# Reading an antibody's interface with phage tail protein X

The target, phage tail protein X: MRRVRSIAGDSVNLLLYRELECCDDASEQALWLLNPGLAEWGPVLPAGVWVALPEVDLKPVAPAPVSAWD

The starting antibody Fv, VH and VL: VH: EVQLVESGGGLVQPGRSLRLSCTASGFTLKNTFMSWVRQAPGKGLEWVAEILLVGVYLHTEYAESVKGRFTISRDDSKSIVYLQMNSLRTEDTALYYCTRVEPEHIIESMILTFYMDVWGKGTTVTVSS VL: DIQMTQSPSSVSASVGDRVTITCRASQSIDYNLNWYQQKPGKAPKLLIYAANRLQSGVPSRFSGSGSGTDFTLTISSLQPEDFASYFCQQDESDRYTFGGGTKVEME

Backbone model:
């Protein structure tokens, strides 16, 4: 799971757009869930905050008949 | 009360397969990091695998010693995490713990930490001929 | 993978003693180090996370220090319930690794 440092003035959406070239609601929700407490910095991040990215093996969640243990 | 209960351990011969289950209660499994850690008799702790599923984003990672043989998976609707162990070896003999991994941003040091705040009691896997 | 070297492997101590356990990482891990206590026949229990933060319910006689590669767990005045094994663990990488453990036993 890749982690990056924020740039001064980053929002979550700007960071997602710059690092992953995407900023849809799904990626934003995933980022918030990966980074509990990140919101304590406010809507704008200072420089140097470590942020985990939702860039892990990006495969759609398989339908019920296809699973990791089949 | 938050609990993790492992099951599915047993005695198996080398080369065989076994599936462990970890049942979570007292918290919502969905969107949580989960991990397996094992401990050989009289030895230290060895991390085995981790899993996170958030929407369509699936993250899994494995210790090098088990990569290609073990598969971690989850069923959030049943609150269960699985560890499928194939091609078992004698060195896989251990007590297997299920753990919850908690991510936290630490403002003072500007780090993101991942700590194992909940542990099950473990299930024993013995691989012997 | 990041190697965690823990020392000593065991220590004999008496109630009231100050006990110091060290953990060294093979590369810088910033403050990404956790400490766990394990009593015989029991699951590990989190003591300290982020090198120096006490988990809720952990007595204040436990403290952690260090950053980068060198870390220390200190028990300021050993109590009877503190005879146990102690493990450090790094979370800087996705592939967590533990130290080999330190057994604290009654002299």
């Amino acid at each position: 799971m890749r982690r990056v440092r924020s740039i001064a003035g980053d929002s979550v959406n700007l960071l997602l757009y710059r690092e992953l070239e995407c900023c849809d609601d799904a990626s934003e929700q995933a980022l918030w869930l990966l980074n509990p407490g990140l919101a304590e910095w406010g809507p704008v991040l200072p420089a140097g905050v470590w942020v985990a990215l939702p860039e892990v093996d990006l495969k759609p969640v398989a339908p019920a008949p296809v699973s990791a243990w089949d | 009360e938050v609990q993790l209960v492992e099951s599915g351990g047993g005695l198996v011969q080398p080369g065989r397969s076994l599936r462990l289950s970890c049942t979570a209660s007292g918290f919502t499994l969905k969107n949580t990091f989960m991990s397996w850690v094992r401990q050989a008799p009289g030895k230290g702790l060895e991390w085995v695998a981790e899993i996170l599923l958030v929407g369509v984003y699936l993250h899994t990672e494995y210790a090098e010693s088990v990569k290609g043989r073990f598969t971690i998976s989850r069923d959030d609707s049943k609150s269960i995490v699985y560890l499928q162990m194939n091609s078992l070896r004698t060195e896989d003999t251990a007590l297997y713990y299920c753990t919850r991994v908690e991510p936290e941003h630490i403002i003072e040091s500007m780090i993101l930490t991942f700590y194992m705040d909940v542990w099950g009691k473990g299930t024993t896997v013995t691989v012997s001929s | 993978d990041i190697q965690m070297t823990q020392s000593p492997s065991s220590v004999s101590a008496s109630v009231g003693d100050r006990v110091t356990i060290t953990c060294r990482a093979s590369q810088s891990i910033d403050y990404n180090l956790n400490w766990y206590q394990q009593k015989p026949g029991k699951a590990p229990k989190l003591l300290i996370y982020a090198a120096n933060r006490l988990q809720s319910g952990v007595p204040s006689r436990f403290s952690g220090s260090g950053s980068g590669t060198d870390f220390t767990l200190t028990i300021s005045s050993l109590q009877p319930e503190d005879f146990a094994s102690y493990f450090c663990q790094q979370d800087e990488s996705d592939r967590y690794t533990f130290g080999g453990g330190t057994k604290v036993e009654m002299e």

The site spans the target's Met1 and Arg3, a helical surface bearing Ala30, Leu33 and Leu34, the stretch from Asn35 to Trp41, and a strand and loop from Gly48 to Asp57. Residues are numbered sequentially along each chain, with no antibody scheme.

All structures and outcomes here are computed predictions, not laboratory measurements. Each variant is made from the running best and compared with it.

## CDR-H1, CDR-H3 and the Arg3 edge

What's the binding verdict on VH N31F?

Prediction: unfavorable, with weaker binding. Asn31 in CDR-H1 rests against target Leu33. Phenylalanine might seem a natural partner for leucine, but the variant cannot be placed reliably on the target, perhaps because the ring is too bulky.

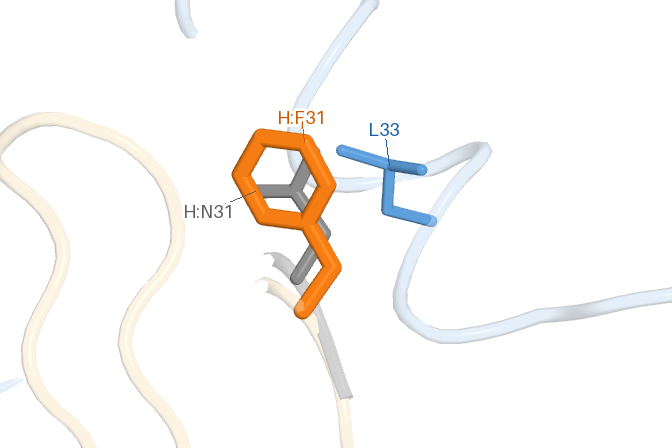
VH N31F beside target Leu33, with the old side chain gray, the new one orange and the target blue. These views use one predicted model apiece and draw its polar contacts as dashes; the discussion ignores those that don't recur across predictions.

Does VH M110N make this antibody a better binder?

Prediction: no, a worse one. Met110 in CDR-H3 lies against target Trp41 and Gly48, whereas asparagine leaves the bound arrangement uncertain. A polar amide probably suits this greasy surface poorly.

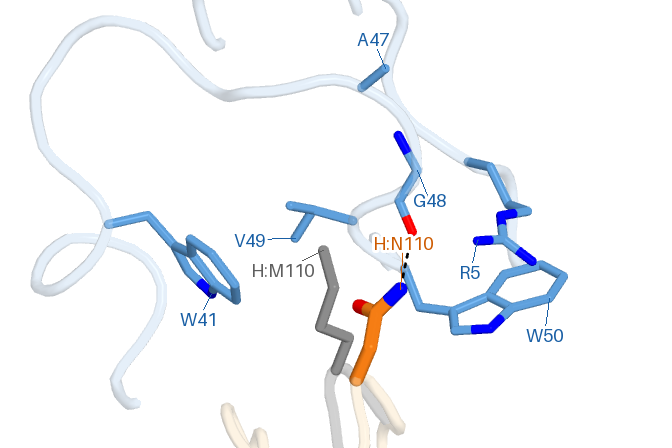
VH M110N near target Trp41, Gly48 and Val49.

Any binding benefit from VL D91E?

Prediction: no benefit, no harm. In CDR-L3, Glu91 keeps aspartate's backbone hydrogen bond to target Arg3 and adds a salt bridge. Losses elsewhere, including VL Glu92's backbone bond to that arginine, may cancel the gain.

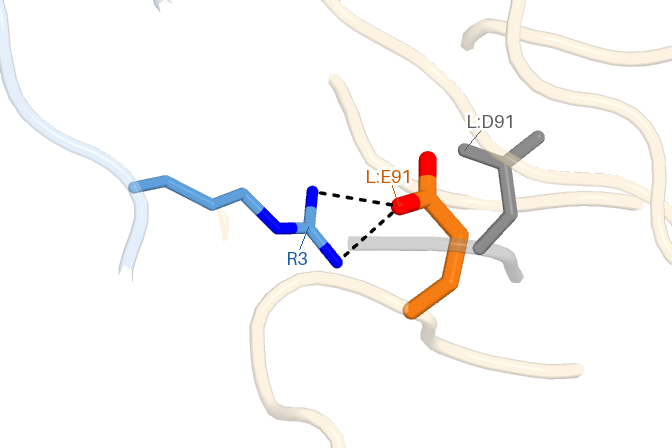
VL D91E beside target Arg3.

How does VH F114P affect the bound state?

Prediction: it is greatly destabilised. Phe114 in CDR-H3 contacts target Met1 and Arg3, and no convincing complex emerges with proline. Losing the broad ring and constraining the backbone could both contribute.

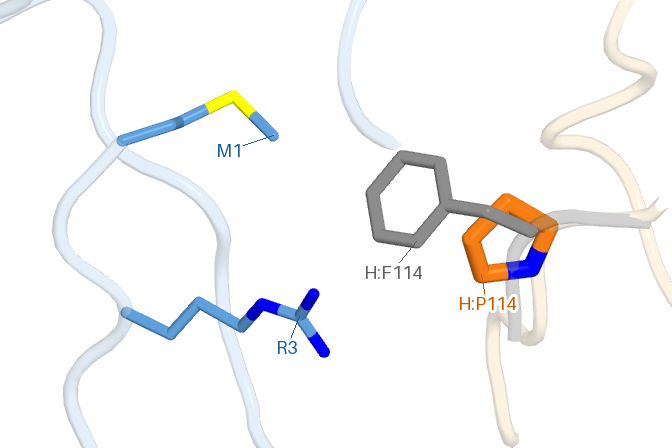
VH F114P overlaid on the earlier design's pose, with target Met1 and Arg3.

## The CDR-H3 loop and CDR-L3

Does the VH M110V variant hold the target more tightly?

Prediction: seemingly yes, by a wide margin. Valine keeps methionine's contact with target Trp41 and trades Gly48 for Val49. The antibody settles a different way, and VH His105 gains contact with target Gly37. Since asparagine fared poorly, the position seems to want something both compact and hydrophobic. This variant becomes the running best.

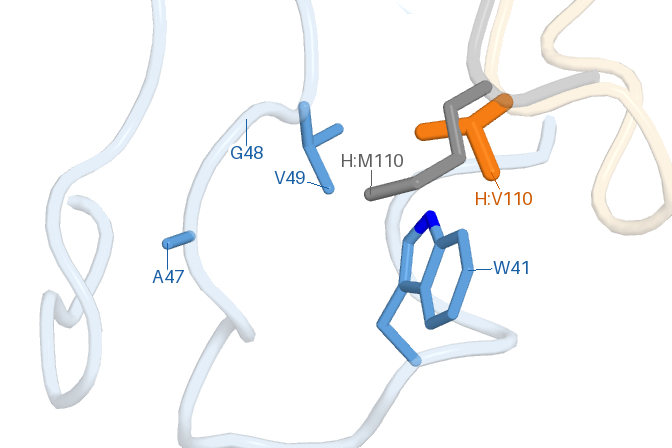
VH M110V among target Trp41, Ala47, Gly48 and Val49.

What's the verdict on VH H105N?

Prediction: unfavorable, with much weaker binding. His105 nestles against target residues Asn35 through Leu38, hydrogen bonding to Asn35 and, backbone to backbone, to Pro36. Asparagine can also form hydrogen bonds, yet yields no dependable complex, suggesting that the ring's shape and reach matter.

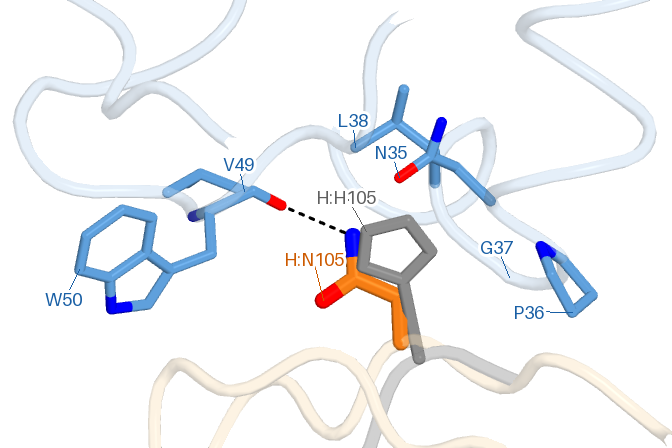
VH H105N beside target Asn35, Pro36, Gly37 and Leu38.

Does VL S93N make a better binder?

Prediction: no, it's much the same. Ser93 in CDR-L3 only grazes target Arg3, and asparagine finds no lasting partner. VL Asp94 loses a salt bridge to target Arg3, and VH His59 a hydrogen bond to target Met1, at little apparent cost.

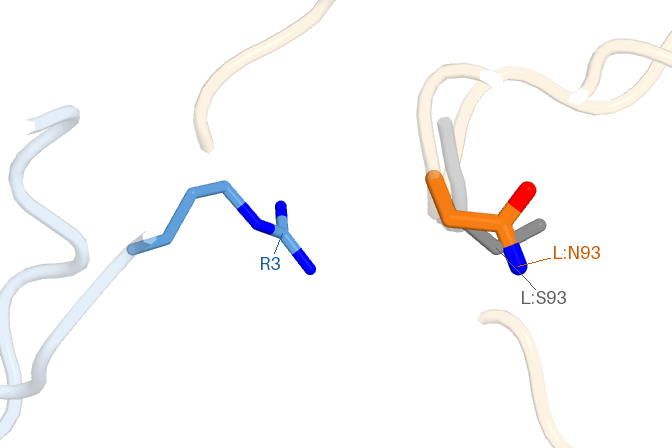
VL S93N near target Arg3.

## The Leu34 patch and the sides of CDR-H3

Any binding benefit from VH L52E?

Prediction: none, it's a liability. Leu52 in CDR-H2 meets target Leu34, while glutamate contacts target Met1 instead. Although VH Val54 picks up Leu34, placing a charge beside this hydrophobic patch probably carries a cost.

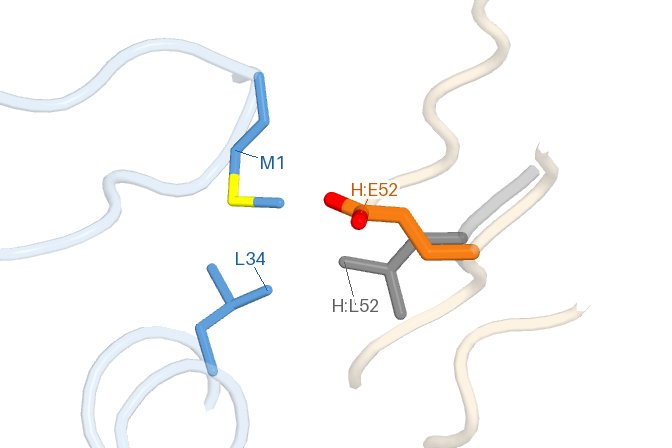
VH L52E with target Met1 and Leu34.

What does VH L112H do to the bound state?

Prediction: it strongly destabilises it. Leu112 in CDR-H3 only brushes target Arg3, Asn35, Trp50 and Ala52, yet histidine leaves the antibody without a well-defined position. Such light contacts hardly explain the drop, though a rigid polar ring may fit badly between them.

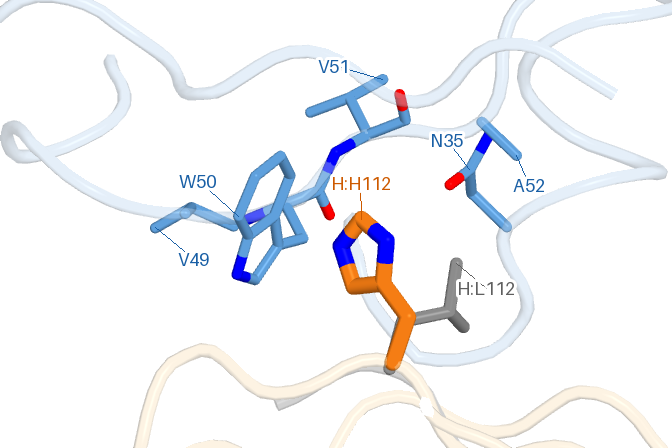
VH L112H overlaid on the earlier design's pose, near target Asn35, Trp50 and Ala52.

Does the VH I107F variant hold on more tightly?

Prediction: seemingly not; its grip loosens sharply. Ile107 in CDR-H3 leans on target Glu40 and Trp41. With phenylalanine, no clear binding mode appears. Both side chains are hydrophobic, so size or shape is the likely problem.

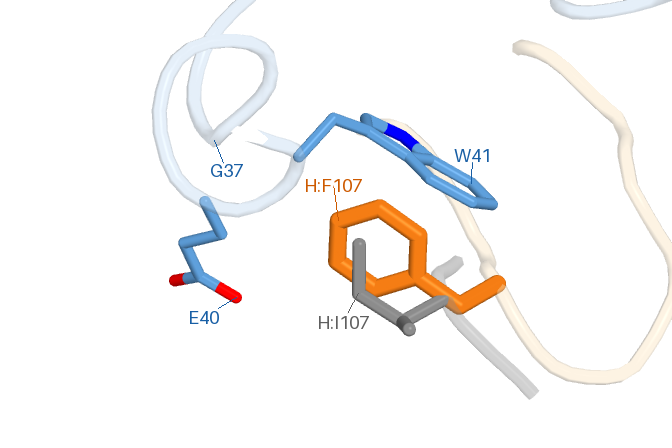
VH I107F beside target Gly37, Glu40 and Trp41.

What's the binding verdict on VH L52I?

Prediction: favorable, with stronger binding. Isoleucine touches target Leu34 more lightly than leucine does, but VH Val54 now reaches Leu34 and VH His59 hydrogen bonds to target Glu55. Glutamate also brought Val54 to Leu34, so the advantage may lie in adjusting the loop while staying nonpolar. L52I joins M110V in the running best.

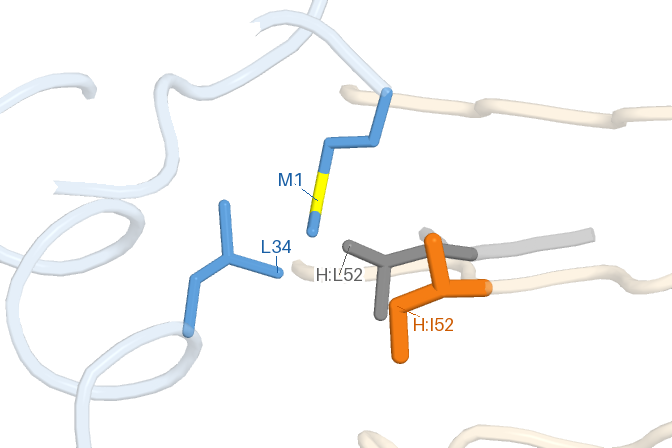
VH L52I with target Met1 and Leu34.

Does VH V101T improve the binder?

Prediction: no, it's about the same. Neither valine nor the similarly shaped threonine consistently reaches the target from this CDR-H3 position, which may be why the added hydroxyl matters little.

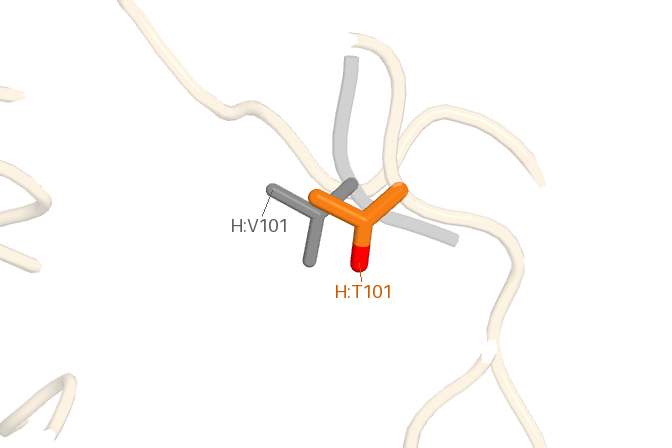
VH V101T, with no target residue close enough to draw.

## CDR-H2 along the helix

Any binding benefit from VH V54L?

Prediction: none, it's a serious liability. Val54 fits against target Ala30, Leu33 and Leu34. Leucine keeps the latter two but loses Ala30, and the antibody moves, taking VH Tyr57 off target Ser27 and Ala30. One extra carbon seems enough to spoil a close fit.

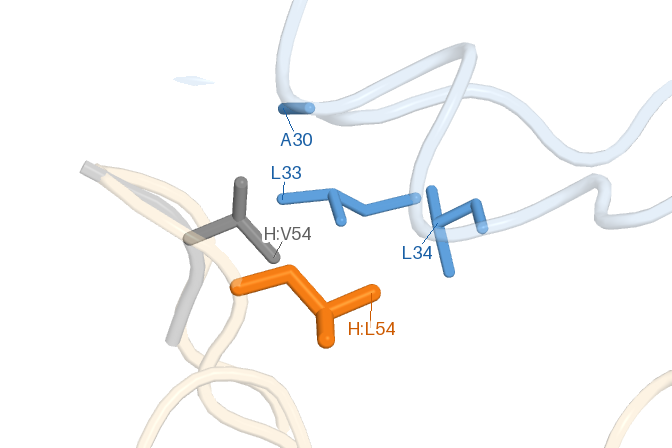
VH V54L against target Ala30, Leu33 and Leu34.

How does VH Y57F affect the bound state?

Prediction: it is essentially unaltered. Tyr57 spans target Ala26, Ser27, Ala30, Pro54 and Val56. Phenylalanine keeps all of these and adds Glu55, so the hydroxyl appears dispensable. The running best retains tyrosine.

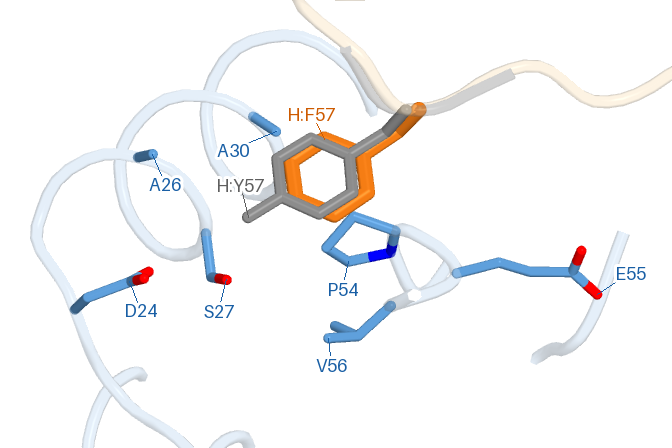
VH Y57F among target Ala26, Ser27, Ala30, Pro54, Glu55 and Val56.

Does the VH Y57E variant grip the target more tightly?

Prediction: seemingly not; its hold is far looser. With glutamate replacing the ring between the target's Ala30 helix and Pro54 loop, the docking becomes unreliable. Alongside the phenylalanine result, this points to a need for a broad, uncharged surface.

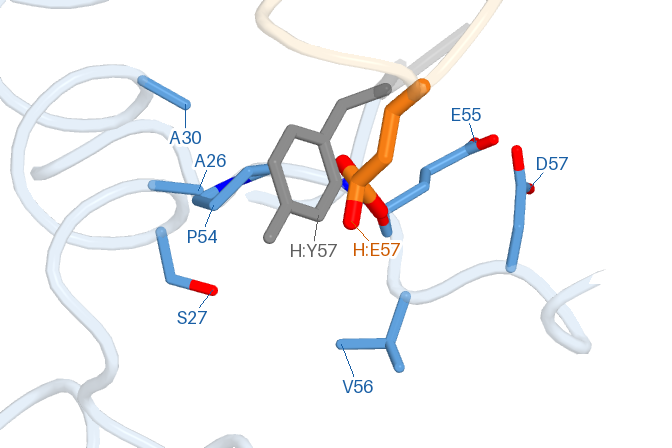
VH Y57E near target Ser27, Ala30, Pro54, Glu55 and Asp57.

## CDR-H3 around Trp41 and Pro36

What's the verdict on VH V110L?

Prediction: unfavorable, with much weaker binding. Leucine gives up valine's contacts with target Trp41 and Val49 for Gly48, and VH His105 loses its backbone bond to target Pro36. Like methionine, leucine is hydrophobic but longer than valine, and it may seat the loop less well.

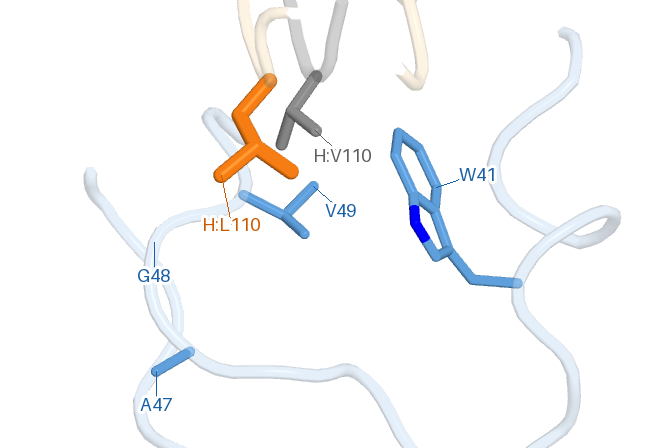
VH V110L among target Trp41, Ala47, Gly48 and Val49.

Does VH E104Q make a better binder?

Prediction: yes, it does. Glu104 skims target Pro36, and glutamine skims Gly37 as well. Farther away, VH Leu58 and Thr60 gain backbone hydrogen bonds with target Asp57, while VH His59 loses its bond to target Glu55. Removing a negative charge may help against an acidic target, but the local contacts don't explain the gain. The mutation is kept.

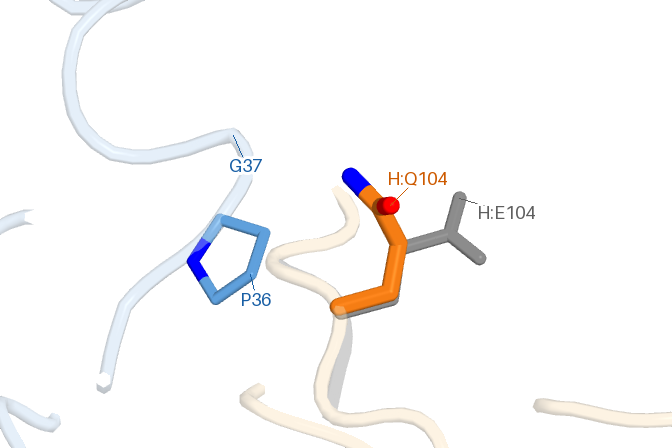
VH E104Q beside target Pro36 and Gly37.

## The whole interface

The overall best design carries VH M110V+L52I+E104Q. It has a confidently modelled interface and is predicted to bind far better than the start.

Its sequence: VH: EVQLVESGGGLVQPGRSLRLSCTASGFTLKNTFMSWVRQAPGKGLEWVAEIILVGVYLHTEYAESVKGRFTISRDDSKSIVYLQMNSLRTEDTALYYCTRVEPQHIIESVILTFYMDVWGKGTTVTVSS VL: DIQMTQSPSSVSASVGDRVTITCRASQSIDYNLNWYQQKPGKAPKLLIYAANRLQSGVPSRFSGSGSGTDFTLTISSLQPEDFASYFCQQDESDRYTFGGGTKVEME

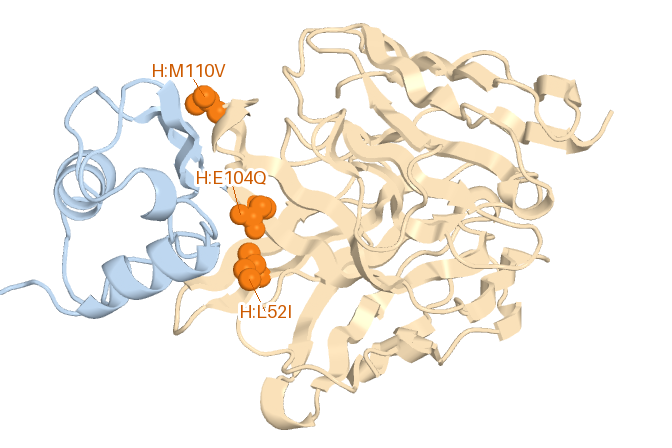
The final complex, with the target pale blue, the antibody pale orange and the side chains changed by VH M110V+L52I+E104Q as orange spheres.

The predictions favor an interface carried mainly by CDR-H3 and CDR-H2. In CDR-H3, they prefer VH His105 along the target's Asn35 loop, the beta-branched VH Ile107 and Val110 against target Trp41, and VH Phe114 by target Arg3. Leucine suits VH 112, and neutral glutamine beats glutamate at VH 104.

In CDR-H2, they favor VH Ile52 and Val54 at the target's Leu34 patch, with either tyrosine or phenylalanine at VH 57. CDR-L3 tolerates the modest changes tried.

They argue against negative charge at VH 52 or 57, polar replacements at VH 110 or 112, asparagine at VH 105, proline at VH 114, and extra bulk at VH 31, 54, 107 or 110. On this target's hydrophobic patches, the shape of a side chain appears to matter as much as its greasiness.